Engineer: The target is a radical SAM-linked protein from Bacillota, possibly a single domain of it: MLEQPQKVRLFFTKLDRAKYISHLDMNRCMSRALKRSGLPVWYTGGFNPHMYLTFPLPLSLGCESSYECVDLKMTRQVALDSIAEKVNACLPPDIQVFAAGPQKMDQKEIAWADYEMVLAGEEGFEQKLEEYLNRSQINVIKKTKKGEKGIDIRPLFSVVSLKASEGTVLATMRFATGIEVNINPSLLLDNAPFRLDVRSLKRVMVYNKQMQPFC

The starting design is a 63-residue minibinder: MLKNVEIDLGGLVVHKDFLKELLEEAEKLLAEQKRKGKRQVARLYGYAIIVEADGTVYIKPEK

In silico complex, binder last:
């Protein structure tokens, strides 16, 4: 029987100072670590072979995450329990693989992502924030490759939790992240009609249409 | 010490350091359950950590 390439999905964290690593640099960083790990990773052919990595849901610059994914293939079967340790030895401490598995779900199944955030503002911003989030419509201009597009984003997010604490608000919010319909948290937060300081922003989960963790 | 932990990792192979973090969080949550006498829940790395009112501990994919 012919040995088939092994499709692998790695789950990793991107925390602290690593939030300032762009997606392009993240691709380079992960590719370098995988090459140095000695794992039999599959490369594209041609004159300039490169490691073919797919990030099912790229992360915005400046955002932390405890639930990132990257897809790759091994040229032969590799024990899944050997992968994270080998790659982590070659990654900076703020980027660490916490799990590995098969590519169970297609990236087209991604529909929602949860973000934890710490918000601050001027005195009284907590009430303004609640009023903003409870509007029946929130019309913003979204920049696309083909120009600018007006959109009501109110149906594209939900508030999972909102807790005021000593001049800050600890929030968890869910955003549409599908192929057809998606928004970044910044589209909501930057369009608030009052000063809103985003002190931290961390993606903590990615879901499919059935609200199952993407894996 | 956690004795009766039911662990379902959802078909993923979790690195030992992160499994240790999950178990450490479960221990904290168990201590909180013993103090409060009621169900406690936390989440970490896409897993729910649940301590039931009777002290039973689960780690499973968040739903």
């Amino acid at each position: 029987m012919l040995e088939q390439p092994q499709k692998v999905r790695l789950f990793f964290t991107k925390l602290d100072r690593a939030k300032y690593i762009s997606h392009l640099d993240m691709n380079r960083c992960m590719s370098r670590a995988l090459k140095r790990s000695g794992l039999p990773v599959w490369y594209t052919g041609g004159f300039n072979p490169h490691m073919y990595l797919t990030f099912p849901l790229p992360l915005s610059l400046g955002c932390e995450s405890s639930y990132e994914c990257v897809d790759l293939k091994m040229t032969r079967q590799v024990a899944l329990d050997s992968i994270a340790e080998k790659v982590n030895a070659c990654l900076p401490p703020d980027i660490q693989v916490f799990a590995a598995g098969p590519q169970k779900m297609d990236q087209k199944e991604i529909a929602w992502a949860d973000y934890e955030m710490v918000l601050a503002g001027e005195e009284g911003f907590e009430q303004k924030l609640e009023e903003y989030l409870n509007r029946s419509q929130i019309n913003v201009i979204k920049k696309t490759k083909k120009g600018e597009k007006g959109i009501d984003i109110r149906p594209l997010f939900s508030v999972v939790s909102l807790k005021a604490s000593e001049g800050t608000v600890l929030a968890t919010m869910r955003f549409a992240t599908g192929i057809e319909v998606n928004i970044n948290p910044s589209l909501l937060l930057d369009n608030a009609p009052f000063r809103l300081d985003v002190r931290s922003l961390k993606r903590v989960m990615v879901y499919n249409k059935q609200m199952q963790p993407f894996c | 010490m956690l004795k009766n932990v039911e662990i379902d990792l959802g078909g993923l192979v979790v690195h030992k350091d992160f499994l240790k973090e999950l178990l450490e969080e479960a221990e904290k949550l168990l201590a909180e359950q013993k103090r409060k006498g009621k169900r406690q829940v936390a989440r970490l790395y896409g897993y729910a950590i649940i301590v039931e009112a009777d002290g039973t501990v689960y780690i499973k994919p968040e739903k």

How does it sit on the target?

Analyst: The structures and binding changes here all come from a model's assessment of each variant's interface, so they are computed, not measured.

A binder loop runs along a target strand, with backbone hydrogen bonds from binder Val13 to target Ala100 and from binder His15 to target Phe98. Val13 also rests against Leu80 and Asp81 of a target helix, while His15 lies against target Ala84, Glu85 and Phe98 and hydrogen-bonds to Glu85. In the same loop, Leu12 meets target Phe11 and Ala99, and the Gly10 backbone hydrogen-bonds to target Lys104.

Further along the binder, Phe18 contacts target Gln96 and Phe98, Tyr45 contacts target Thr13 and Phe98, and Arg43 forms a salt bridge with target Asp114.

Engineer: Each trial starts from the best design so far, the parent sequence, and only an improvement replaces it. E62A, in the binder's tail: good idea or bad idea for binding?

Analyst: Good idea: predicted affinity rises sharply, and E62A enters the parent sequence. Glutamate and alanine alike only graze target Met205, Tyr207 and Pro213. Elsewhere, binder His15 loses its hydrogen bond to target Glu85, and binder Arg43 comes near the similarly charged target Arg174. These contacts don't explain the gain, though removing a charge beside a largely nonpolar patch may help.

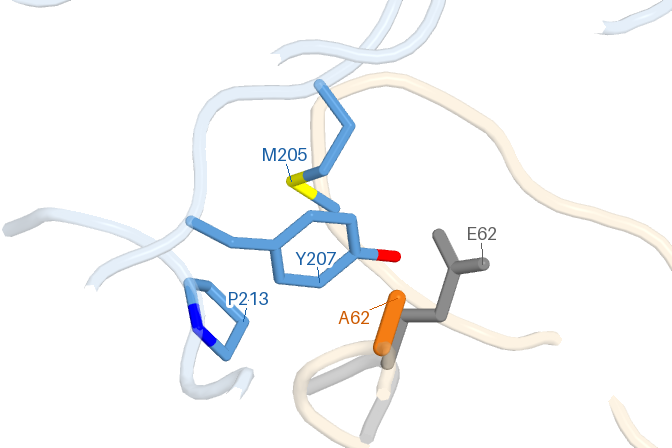
E62A beside target Met205, Tyr207 and Pro213, with the old side chain gray, the new one orange and target residues blue. In every panel, a dashed line is a polar contact in that particular model; the description keeps to bonds found in a majority of the models.

Engineer: Say whether G46Y, in a binder loop, raises binding.

Analyst: It doesn't; it lowers predicted binding a great deal. Gly46 lightly brushes target Tyr67, Val204 and Met205. Tyrosine presses against target Tyr67, Phe98, Met205 and Pro213, but the salt bridge from binder Arg43 to target Asp114 disappears. Making room for the ring may shift the binder, so added contact need not mean a better fit.

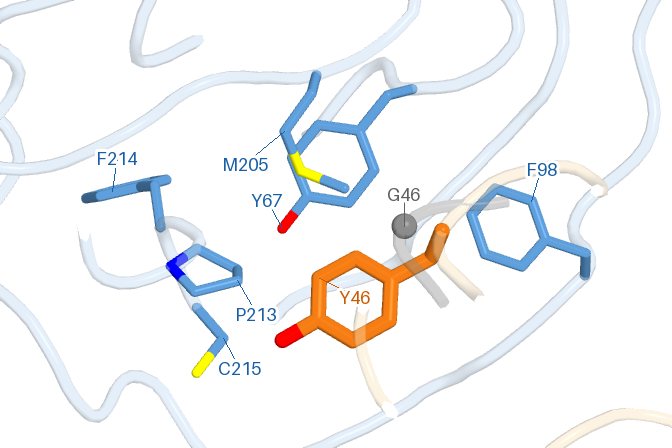
G46Y among target Tyr67, Phe98, Met205 and Pro213.

Engineer: Does P61S, in the binder's fourth strand, hurt or help?

Analyst: It hurts, according to the prediction. Pro61 sits against target Pro213, which serine hardly reaches. A small polar side chain is probably a poor partner for that nonpolar ring.

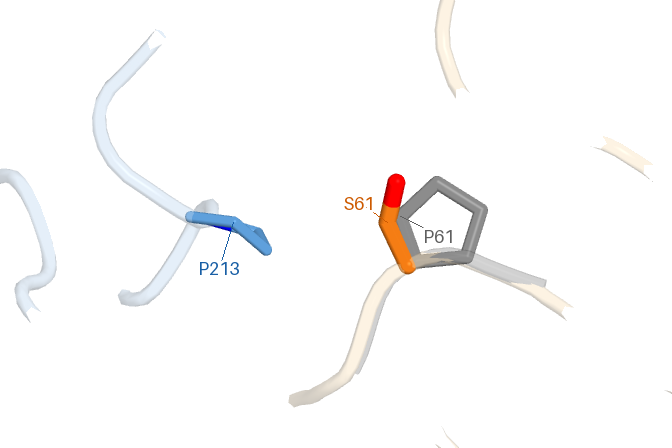
P61S next to target Pro213.

Engineer: True or false: with R43D, in the second strand, the binder no longer binds as well as the parent sequence.

Analyst: True, it is predicted to bind far less well. In the parent sequence, Arg43 lies against target Asp114, pairs with its charge and hydrogen-bonds to target Tyr207. The aspartate variant can't be placed reliably, so its contacts are unknown. A likely cause is that a short, negative side chain replaces attraction to Asp114 with repulsion.

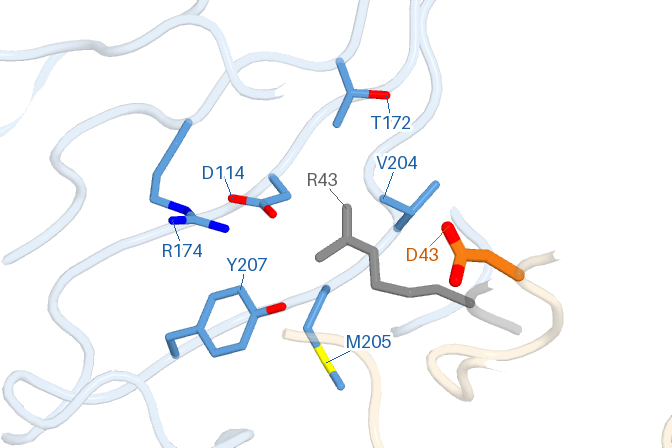
R43D with target Asp114, Arg174 and Tyr207.

Engineer: Is F18H, in the binder's first helix, a good or a bad idea?

Analyst: A bad one; modelled binding drops. Phe18 touches target Gln96 and Phe98, and histidine keeps only Phe98. Its ring is still flat and aromatic, but smaller and more polar, which may make it a weaker partner for the target's phenyl ring.

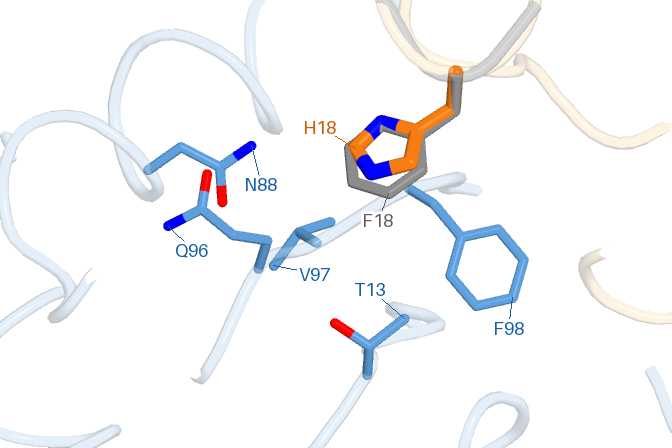
F18H near target Gln96, Val97 and Phe98.

Engineer: Does Y45Q, in a binder loop, raise binding?

Analyst: No, computed binding falls steeply. Glutamine touches target Thr13 and Phe98, as tyrosine does, but binder Phe18 loses target Gln96 and binder Arg43 loses its salt bridge. The tyrosine ring may help set the binder's position across the site.

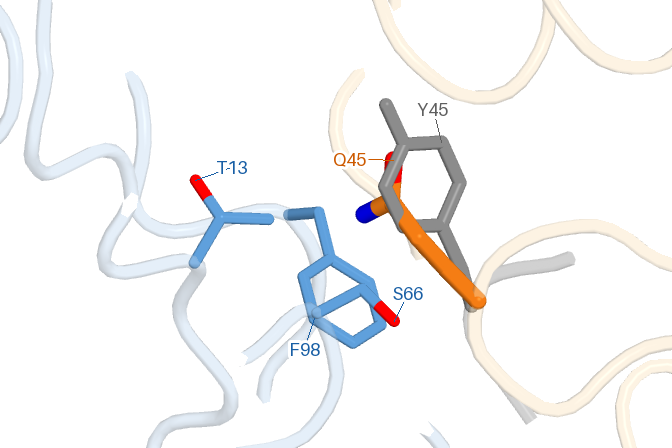
Y45Q with target Thr13, Ser66 and Phe98.

Engineer: Say whether V14L, in the loop between binder Val13 and His15, hurts or helps.

Analyst: It hurts predicted binding. Val14 skims target Phe98 and Ala99, whereas leucine makes fuller contact with Ala99 alone. The contacts offer no clear reason for the loss.

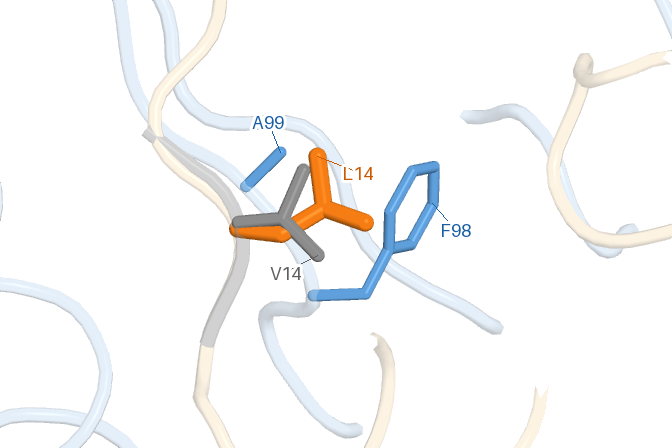
V14L beside target Phe98 and Ala99.

Engineer: True or false: F18L leaves the binder weaker than the parent sequence.

Analyst: True, and by a wide margin in the prediction. Phenylalanine reaches from the binder helix to target Gln96 and Phe98, but with leucine no dependable binding arrangement emerges. Leucine is hydrophobic yet fares worse than histidine, suggesting that a flat ring matters more here than greasiness alone.

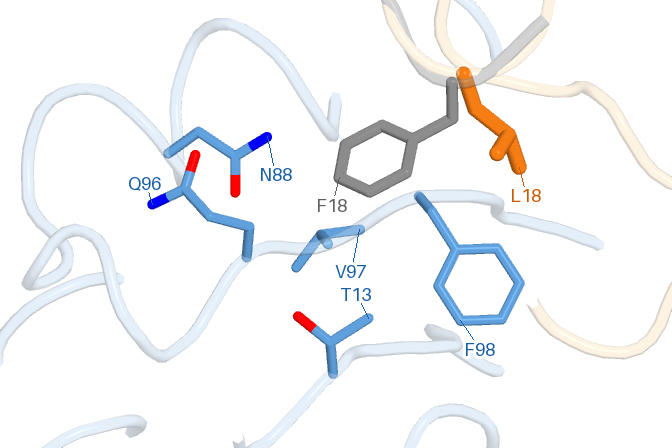
F18L near target Gln96, Val97 and Phe98.

Engineer: Two loop substitutions together, L12T and G46I: good idea or bad?

Analyst: Bad; expected binding drops sharply. In the parent sequence, Leu12 nestles against target Phe11 and Ala99, and Gly46 grazes target Tyr67, Val204 and Met205. The variant's placement is uncertain. Threonine offers less nonpolar surface and isoleucine adds bulk, so either or both could be responsible.

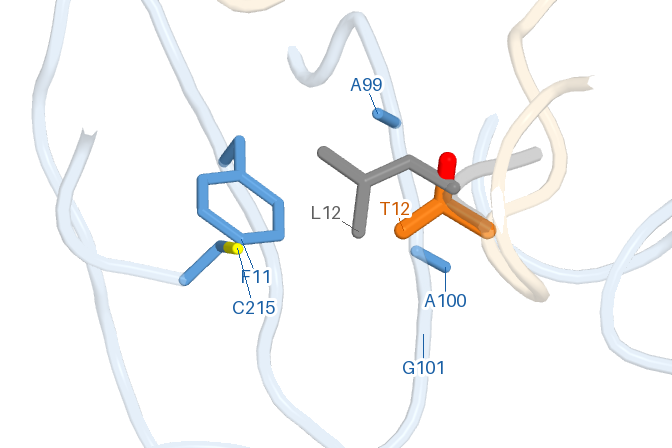
L12T with target Phe11, Ala99 and Ala100.

Engineer: Say whether H15F with F18G raises binding.

Analyst: It doesn't; predicted binding is much lower. Binder His15, in the loop, and Phe18, in the helix, both normally touch target Phe98, and the variant has no trustworthy fit. Glycine removes a ring and tends to destabilize helices, while phenylalanine puts a nonpolar group where histidine meets target Glu85. Their effects can't be separated.

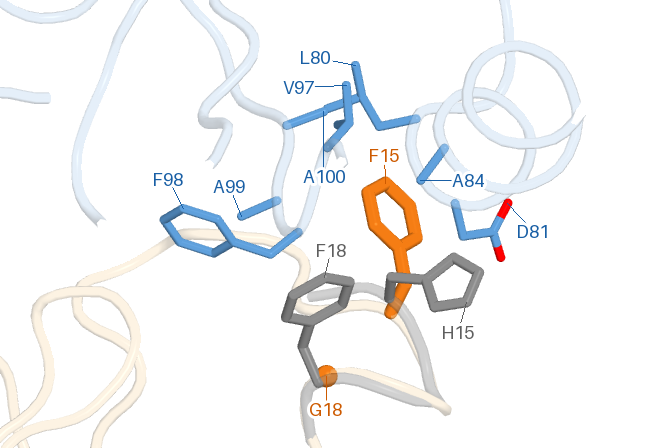
H15F and F18G with target Ala84, Val97 and Phe98.

Engineer: Do G10E and R43K together hurt or help?

Analyst: They hurt badly in the model, which can't settle where the binder sits. Glutamate may disturb the loop shape that lets binder Gly10 hydrogen-bond to target Lys104. Lysine keeps the positive charge but lacks arginine's broad, branched tip, so it may not engage both target Asp114 and Tyr207. This pair doesn't show whether lysine alone would be tolerated.

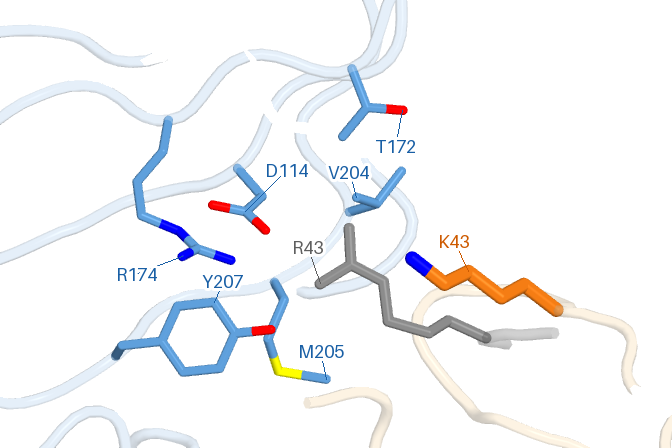
R43K with target Asp114, Arg174 and Tyr207.

Engineer: True or false: with Y45T, binding falls short of the parent sequence.

Analyst: True, it is computed to fall far short. Threonine keeps target Phe98 but trades target Thr13 for Ser66, and binder Phe18 loses target Gln96. As with glutamine, merely touching Phe98 from this loop seems a poor replacement for a broad aromatic ring.

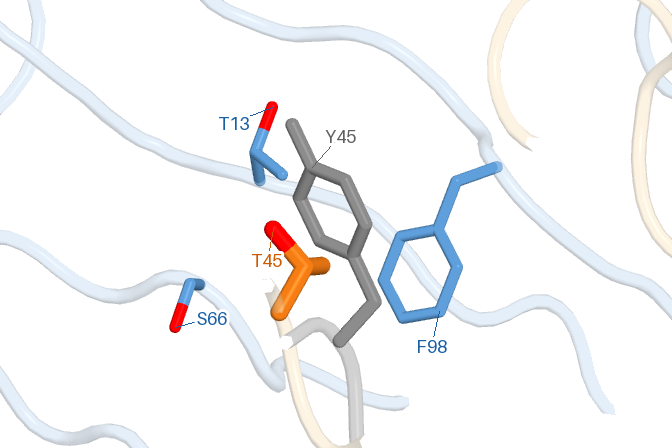
Y45T with target Thr13, Ser66 and Phe98.

Engineer: What about L12Y plus H15V, both in the same binder loop: good idea or bad?

Analyst: Bad, with a large predicted loss. Leu12 normally lies on target Phe11 and Ala99, and His15 on target Ala84, Glu85 and Phe98. The new contacts are too uncertain to describe. Tyrosine may crowd the first site and valine may underfill the second, but neither is tested alone.

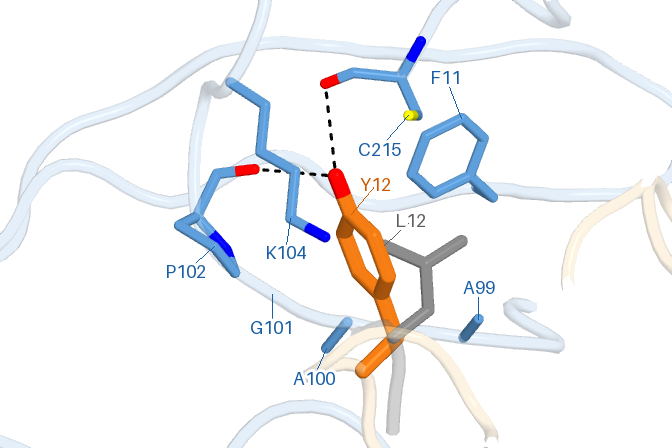
L12Y among target Phe11, Ala99, Pro102 and Lys104.

Engineer: Does G46W raise binding?

Analyst: No, it greatly lowers modelled binding. Glycine just touches target Tyr67, Val204 and Met205, and with tryptophan the binder finds no convincing position. Together with G46Y, this suggests that the loop has little room for bulk, or needs a backbone shape that glycine adopts most easily.

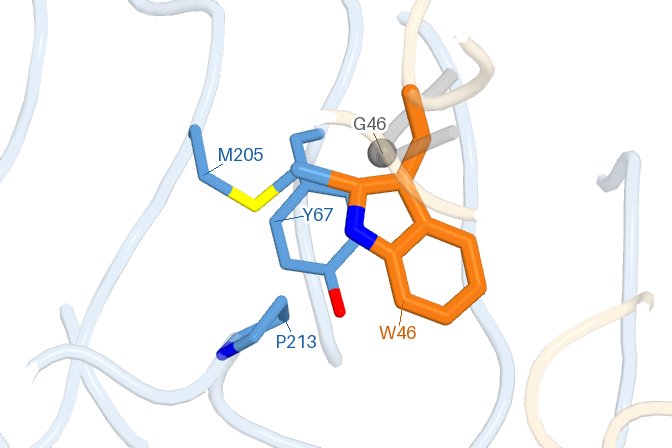
G46W beside target Tyr67, Met205 and Pro213.

Engineer: Say whether Y45F hurts or helps.

Analyst: It hurts predicted binding, though less than glutamine or threonine there. Phenylalanine preserves the contacts with target Thr13 and Phe98, which fits the ring doing much of the work. The hydroxyl apparently contributes too, but the contacts don't show how.

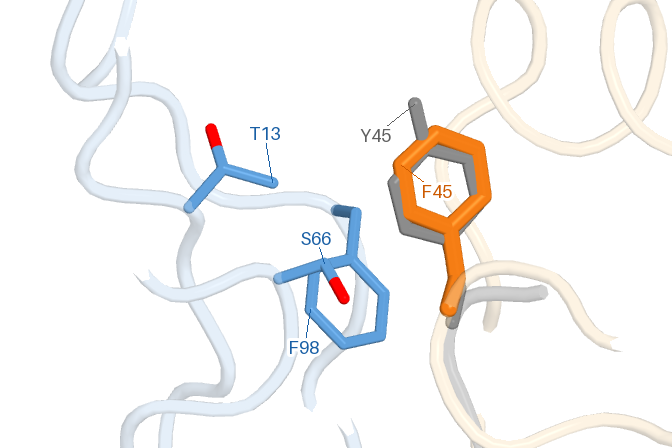
Y45F with target Thr13, Ser66 and Phe98.

Engineer: True or false: the F18M variant binds less well than the parent sequence.

Analyst: True, it is expected to bind much less well. Methionine still reaches target Phe98 but loses Gln96. Histidine has the same contact pattern at a smaller cost, so a rigid ring seems to suit this helix position better than a flexible chain.

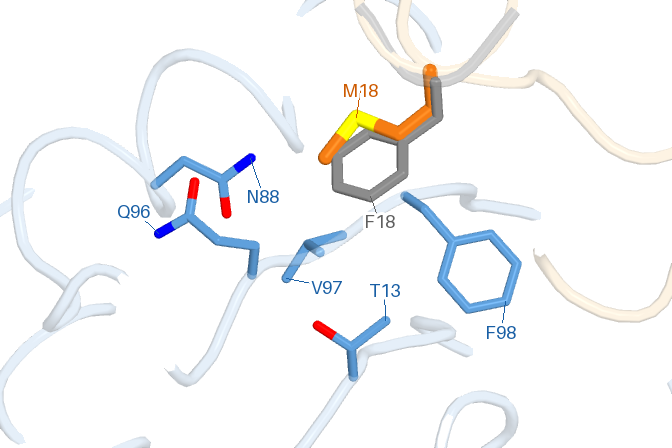
F18M near target Gln96, Val97 and Phe98.

Engineer: R43W with A62Y: good idea or bad idea?

Analyst: Bad idea; computed binding drops a long way. Binder Trp43 has no consistent contact with the target, giving up arginine's links to target Asp114 and Tyr207. Binder Tyr62 hydrogen-bonds to Asp114 and leans on target Met205, which alanine only brushes. The lost salt bridge is a plausible cause, though the tyrosine may carry its own cost.

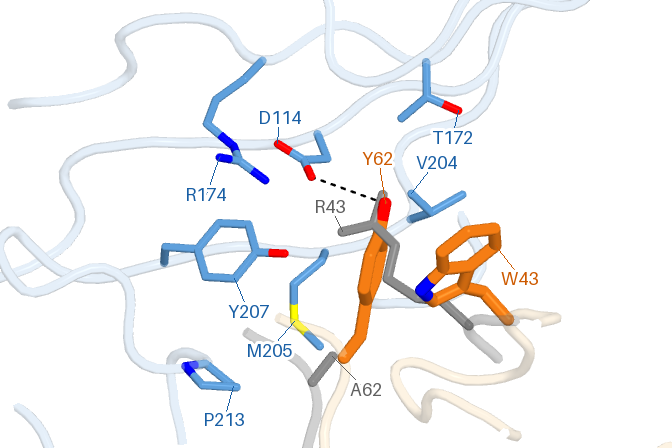
R43W and A62Y with target Asp114, Arg174, Met205 and Tyr207.

Engineer: Say whether F18Y with P61M raises binding.

Analyst: It does in the prediction, and both substitutions join the parent sequence. In the binder helix, Tyr18 keeps a ring against target Phe98 but loses Gln96. In the fourth strand, Met61 retains proline's contact with target Pro213 and adds target Tyr67. The longer nonpolar side chain may cover that patch better, but neither substitution can be credited alone.

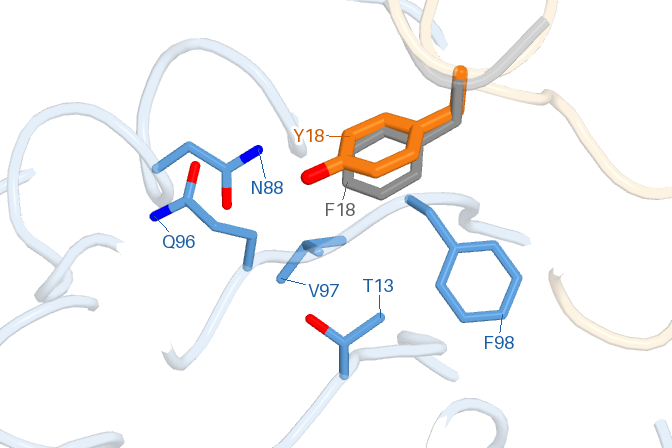
F18Y near target Gln96, Val97 and Phe98.

Engineer: Which design is best overall?

Analyst: The one carrying E62A, F18Y and P61M. Its interface is modelled with confidence, and its predicted binding is far better than the starting design's. Its sequence is: MLKNVEIDLGGLVVHKDYLKELLEEAEKLLAEQKRKGKRQVARLYGYAIIVEADGTVYIKMAK

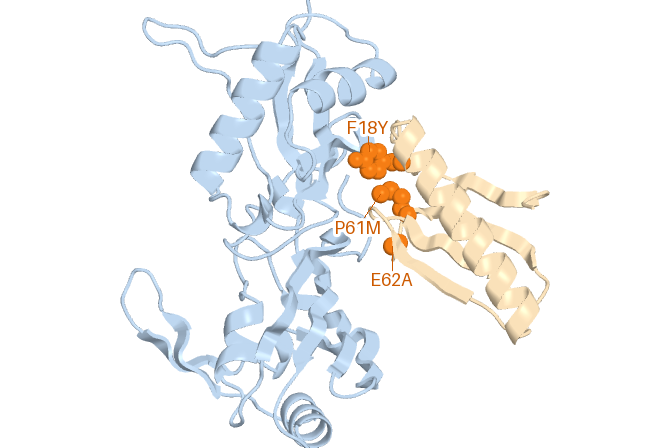
The final complex, with the target pale blue, the binder pale orange and the side chains changed by F18Y, P61M and E62A as orange spheres.

Engineer: So what does this target want from a binder?

Analyst: The predictions favor aromatic rings around target Phe98: phenylalanine or tyrosine at binder position 18, and tyrosine at 45. They also favor binder Arg43 opposite target Asp114, and glycine at 46. Near target Pro213, they prefer nonpolar side chains, with alanine at binder position 62 and proline or methionine at 61, although Met61 is seen only together with Tyr18.

The best design also keeps binder Gly10, Leu12, Val13, Val14 and His15, the loop that supplies backbone hydrogen bonds and nonpolar contact along the target strand. The evidence for individual side chains is thinner there, since only Val14 is changed alone and Val13 is never varied.

The predictions argue against losing the ring at 18 or 45, reversing the charge at 43, adding bulk at 46, and placing leucine at 14, serine at 61 or glutamate at 62.